Editing a minibinder against a transcriptional repressor

The target is a transcriptional repressor from unclassified Candidatus Peregrinibacteria.

Target sequence, possibly one domain of the protein: MSYYNYAERVLSQNGYKLTIPRMIVLGLLESSDVSQNAYDMARKITSSGKTVDTVSIYRTLALLKELGLIHEMSEGKFIACQKFDCKDSSHCHHQFVCKSCRKIEEIHVDDRFFVKKIAKIFPKLLIDSHSFKFEGFCEKCK

Starting binder sequence: GIPFQEYQVPIKLKSAEEAKRLAVNTFAENDLPGVDDADNLKGYEVKLKEDKKKKTYIITILKDGKPIKRYIFNQEQ

Structure prediction before any mutation:
Amino acid sequence: MSYYNYAERVLSQNGYKLTIPRMIVLGLLESSDVSQNAYDMARKITSSGKTVDTVSIYRTLALLKELGLIHEMSEGKFIACQKFDCKDSSHCHHQFVCKSCRKIEEIHVDDRFFVKKIAKIFPKLLIDSHSFKFEGFCEKCK
Amino acid sequence: GIPFQEYQVPIKLKSAEEAKRLAVNTFAENDLPGVDDADNLKGYEVKLKEDKKKKTYIITILKDGKPIKRYIFNQEQ
């Protein structure tokens, strides 16, 4: 199943219909394996004509992030979820950045045991969200 | 009134039905207050035209017989 078809299904299951801004953003995310910030994505879309305003693009990205279809990374960049069939995406999807070529990869590791240990150490905190960023050298650059 | 607006959409589509669905969904979400459902497009008419020469799908939204918004999609081969 393609990323686009999966994302369309998730939208439908959550009561959202496919619209022109949503279709354009999903298509761009599916065709790219490089992270993009919202401003650059908006420029690419709007430079090709008068179809989608910047507000609609930011709104679409916020929705896709809420649904677990994209991951927000450092510097306000987004990337499509490469393992989109994971049930519990908040605990299983982590980012790896190659320090040499800057390629970004998704790491699938269940971190719920670790998060529970942190909650035990700081029991007065209500931990609402978390993220891991891993840095190193990819297979090509190691 | 809503001023007439025409949009050239940078998407290629395989079918006129897909073009109609996208146009109606987008119009309902952006321009209809309190209604976010294409099935409740009461008071509006949707016309679909296929331009075989230009290979486009043209979706026109009308209110009281007057065009108020148009979406133009290129056909995918």

Every structure and effect described here comes from computation, not from experiment.

What does L13→A do on the binder's second strand?

Result: Computed binding stays about level with the reference, meaning the best design so far, here the starting binder. L13 rests against target M23, while alanine has no lasting target contact, so this hydrophobic contact appears dispensable. L13 is retained.

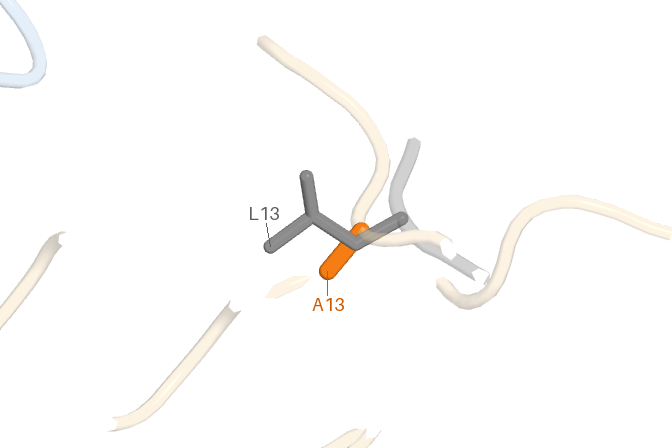
L13→A, with the old side chain in gray laid onto the new pose and the new one in orange; target residues, blue in close-ups, are too distant to appear. Only one of the repeated predictions is pictured each time, with dashes for its possible hydrogen bonds; the text follows the consensus of the predictions, so the two can differ.

How does a candidate with Q8→S on the first strand fare?

Result: Predicted affinity hardly moves. Glutamine grazes target K50 and T51, and the shorter serine grazes only K50, so there seems little to lose. The reference stands.

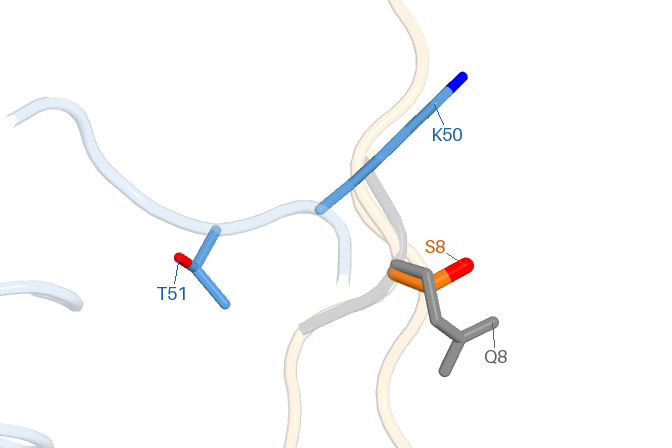
Q8→S beside target K50 and T51.

What about T26→L in the binder's first helix?

Result: The edit is predicted to destabilize the complex severely and is discarded. T26 lies against target I20 and hydrogen-bonds to its backbone, whereas the leucine candidate cannot be placed reliably on the target. Leucine is bulkier and lacks the hydroxyl, so crowding, the lost bond or both could be responsible.

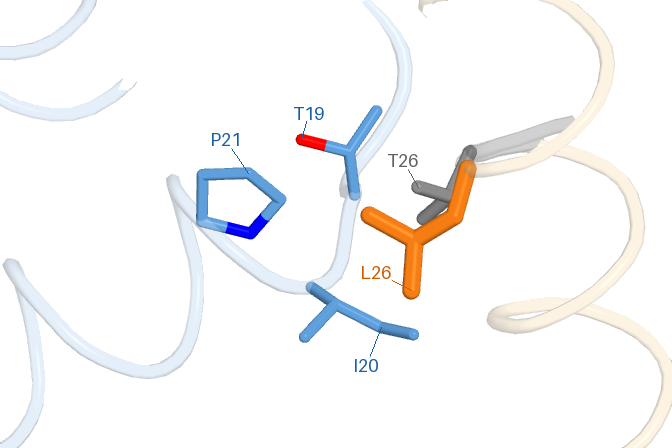
T26→L laid onto the reference pose, with target T19, I20 and P21.

What happens when E29→R reverses a charge on the same helix?

Result: Computed binding goes down, and E29 stays. The glutamate forms a salt bridge with target R22. Arginine instead brings positive charge near target R22 and R59, probably turning attraction into repulsion.

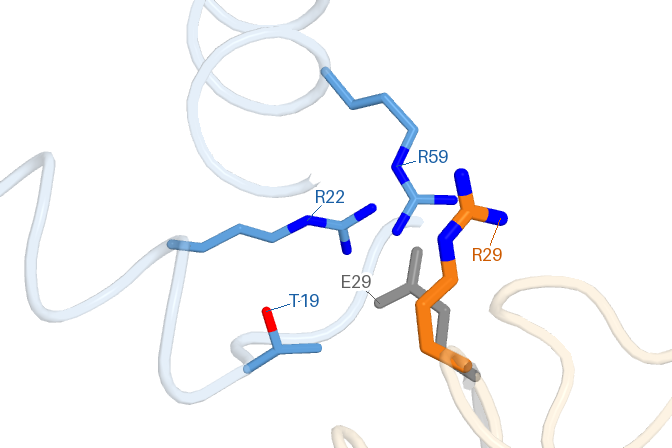
E29→R with target T19, R22 and R59.

Does Q8→E, which adds a negative charge, make a difference?

Result: Predicted affinity is essentially unchanged, and the edit is left out. Like glutamine, glutamate only brushes target K50 and T51, and it forms no salt bridge with that lysine.

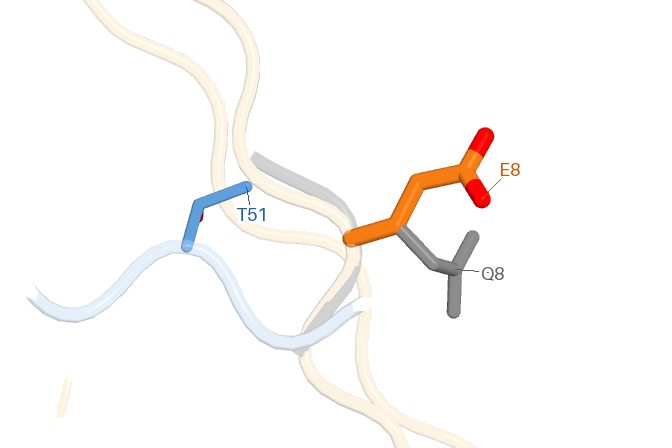
Q8→E near target T51.

How does I11→F on the second strand compare?

Result: Computed binding holds steady, so I11 remains. Isoleucine sits against target M23 and I24, and phenylalanine reaches target I20 as well. Both suit this hydrophobic helical surface, but the wider contact brings no clear advantage.

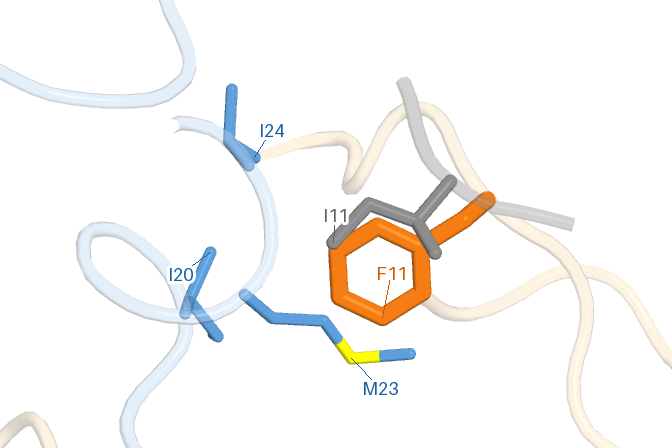
I11→F with target I20, M23 and I24.

What follows from N30→E in the first helix?

Result: Predicted affinity rises, and this candidate becomes the reference. Asparagine has no persistent target contact, whereas glutamate hydrogen-bonds to target S56. Next door, binder E29 gains contact with target T19. The longer side chain probably supplies the reach, and its negative charge plausibly suits a surface bearing target R22 and R59.

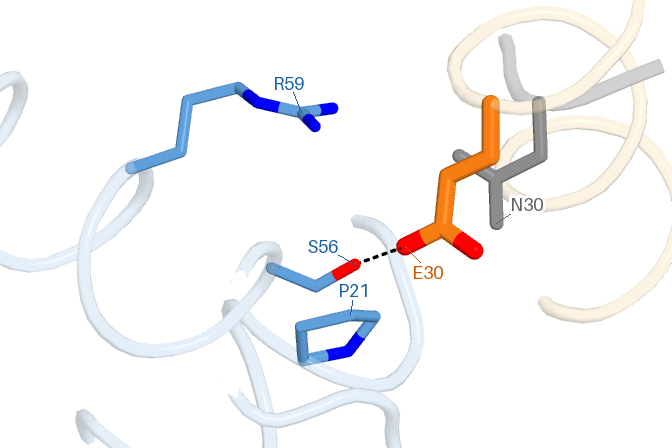
N30→E with target P21, S56 and R59.

With E30 in place, what does I11→W do?

Result: It is predicted to diminish binding and is dropped. Tryptophan preserves isoleucine's contacts with target M23 and I24 and adds target G27, so the contacts alone do not explain the decline. Since phenylalanine is tolerated, the larger double ring may exceed what fits comfortably.

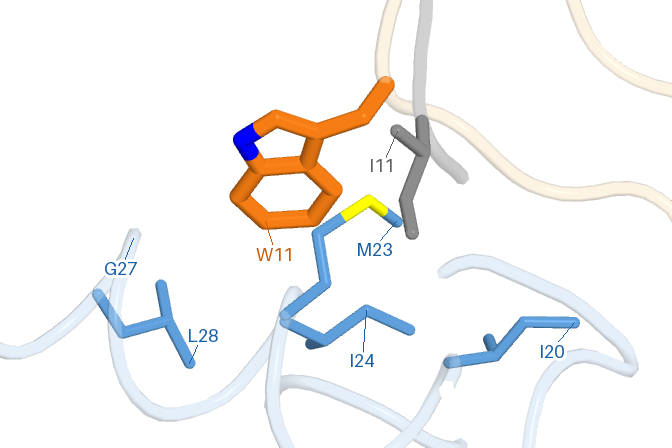
I11→W with target I20, M23, I24, G27 and L28.

And I68→V on the binder's fifth strand?

Result: The complex is predicted to be about as stable as before. Neither residue engages the target consistently, which may be why removing a methyl group matters little. I68 is kept.

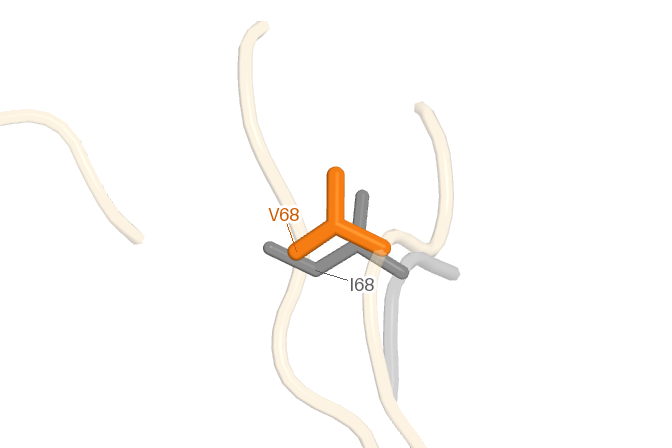
I68→V, with no target residue near enough to draw.

What comes of reversing a binder loop charge with D36→R?

Result: There is no real shift in computed binding, and D36 stays. Unlike binder E29, this position has no steady partner on the target with either charge.

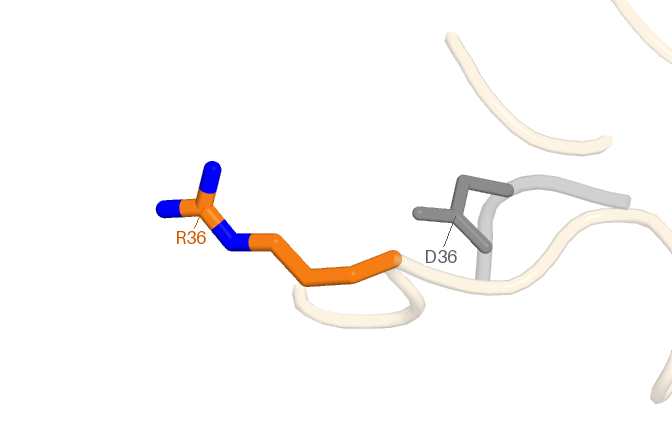
D36→R, with the old binder laid onto the new pose and no target residue within drawing range.

What if Q8→H puts a ring on the first strand?

Result: Predicted affinity remains much the same, and the reference keeps Q8. Glutamine now skims target T51, while histidine skims target K50 and T51. With serine, glutamate and histidine all making little difference, this side chain seems to contribute little.

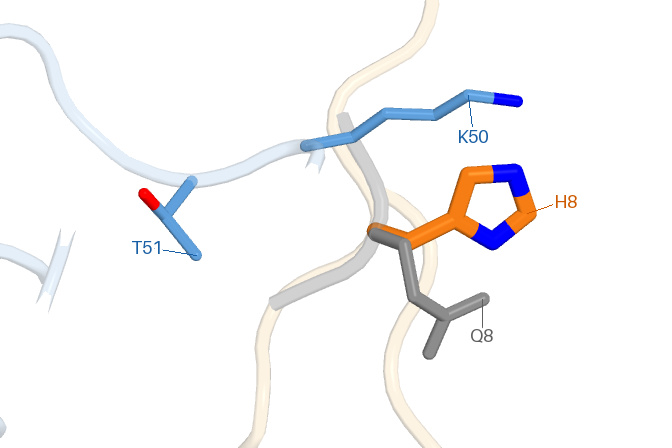
Q8→H beside target K50 and T51.

How does K69→R, which preserves a charge on the fifth strand, turn out?

Result: The edit is predicted to boost binding and joins E30 in the new reference. Neither lysine nor arginine holds a contact with the target. Elsewhere, however, binder Y7 now settles against target V52 and D53 and hydrogen-bonds to D53. The benefit may therefore be indirect, although the contacts do not show how R69 would influence Y7.

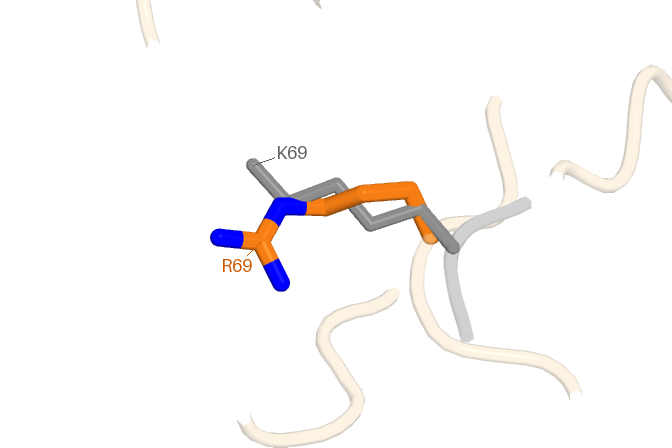
K69→R, with no target residue close enough to show.

What is the effect of Y7→Q on the first strand?

Result: Predicted affinity falls, so Y7 is retained. Tyrosine lies along the target loop from K50 to D53 and hydrogen-bonds to D53, while glutamine only grazes target I20 and T51. Other interactions of the reference also vanish: the backbone-to-backbone hydrogen bond from binder Q8 to target K50, and the salt bridge from binder E30 to target R59. The aromatic ring may thus help seat the wider interface.

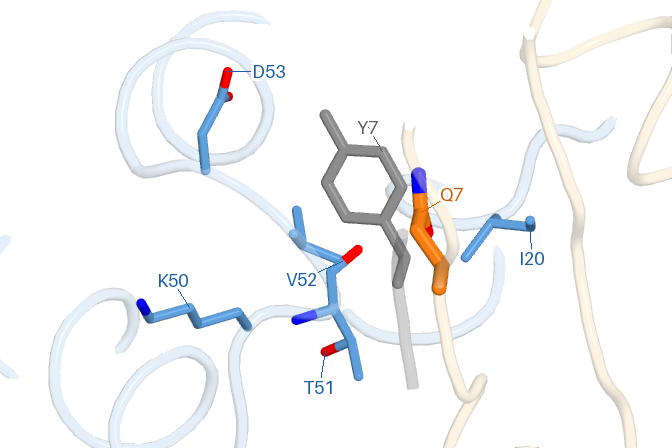
Y7→Q with target I20, K50, T51, V52 and D53.

How does the complex respond to E29→L in the first helix?

Result: Computed binding goes down sharply, and the edit is rejected. Glutamate leans on target T19 and R22 and pairs with the charge of R22, but the leucine candidate has no trustworthy placement. Together with the arginine candidate, this suggests that the position needs its negative charge.

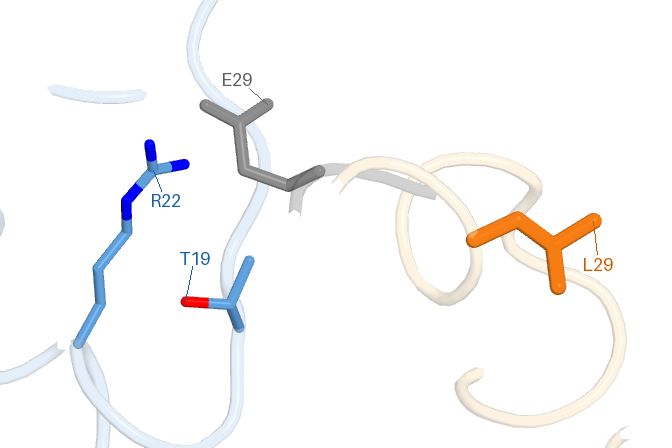
E29→L laid onto the reference pose, with target T19 and R22.

Where does F73→I on the fifth strand lead?

Result: Predicted affinity is about even with the reference, which keeps F73. The ring touches target I20, and isoleucine loses that contact. Binder V9, T26 and Y71 also meet target I20 in the reference and may cover it well enough.

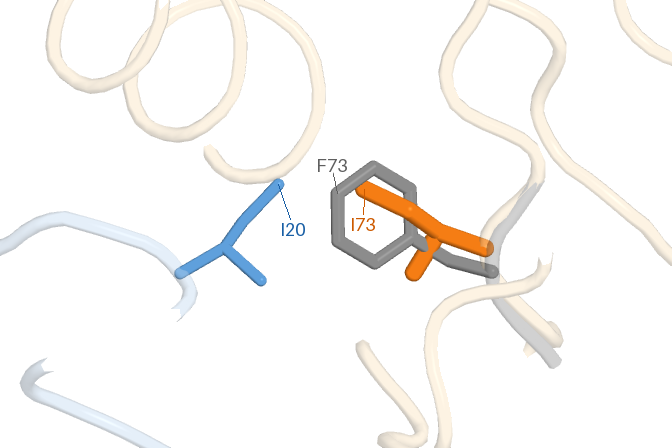
F73→I with target I20.

What does D37→N do in a binder loop?

Result: Computed binding is practically unaltered, and D37 remains. Aspartate forms a salt bridge with target K17, whereas neutral asparagine has no stable target contact. The bridge evidently adds little, perhaps because water competes for both charges.

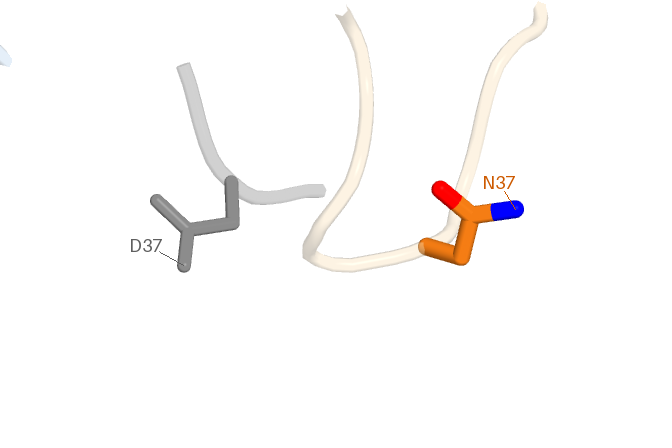
D37→N, with the old binder laid onto the new pose and no target residue near enough to appear.

The best design overall carries N30→E and K69→R, and its predicted affinity is far above that of the starting binder.

Final binder sequence: GIPFQEYQVPIKLKSAEEAKRLAVNTFAEEDLPGVDDADNLKGYEVKLKEDKKKKTYIITILKDGKPIRRYIFNQEQ

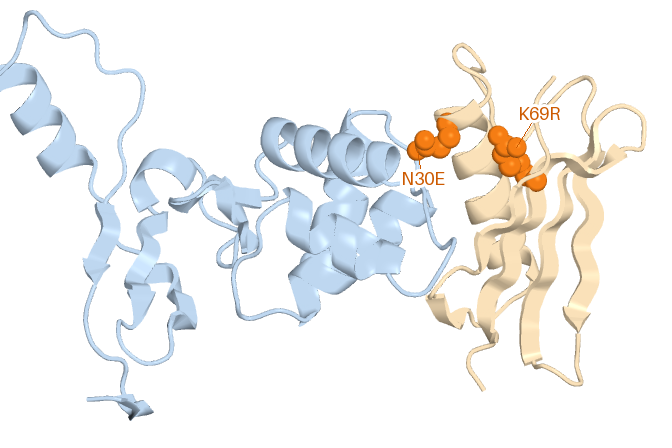
The whole final complex, with the target pale blue, the binder pale orange and the side chains from N30→E and K69→R as orange spheres.

What, then, does this target want from a binder? The predictions favor a first helix that offers acidic side chains to the target's arginines: binder E29 for target R22, and binder E30 for target S56 and R59. On that helix they favor the small, hydroxyl-bearing T26 against the backbone of target I20. Binder L22 and N25 also contact the target around its K17 to T19 loop, though no candidate tests them.

The predictions likewise favor tyrosine at binder position 7, spread along target K50 to D53, and arginine at binder position 69, which may support it indirectly. Against target M23 and I24, either isoleucine or phenylalanine serves at binder position 11. The side chains at binder positions 8, 13, 36, 37, 68 and 73 tolerate the individual edits tried, even where a hydrophobic contact or salt bridge disappears.

The binder edits to avoid, by these predictions, are above all leucine at 26 or 29, and also arginine at 29, glutamine at 7 and tryptophan at 11.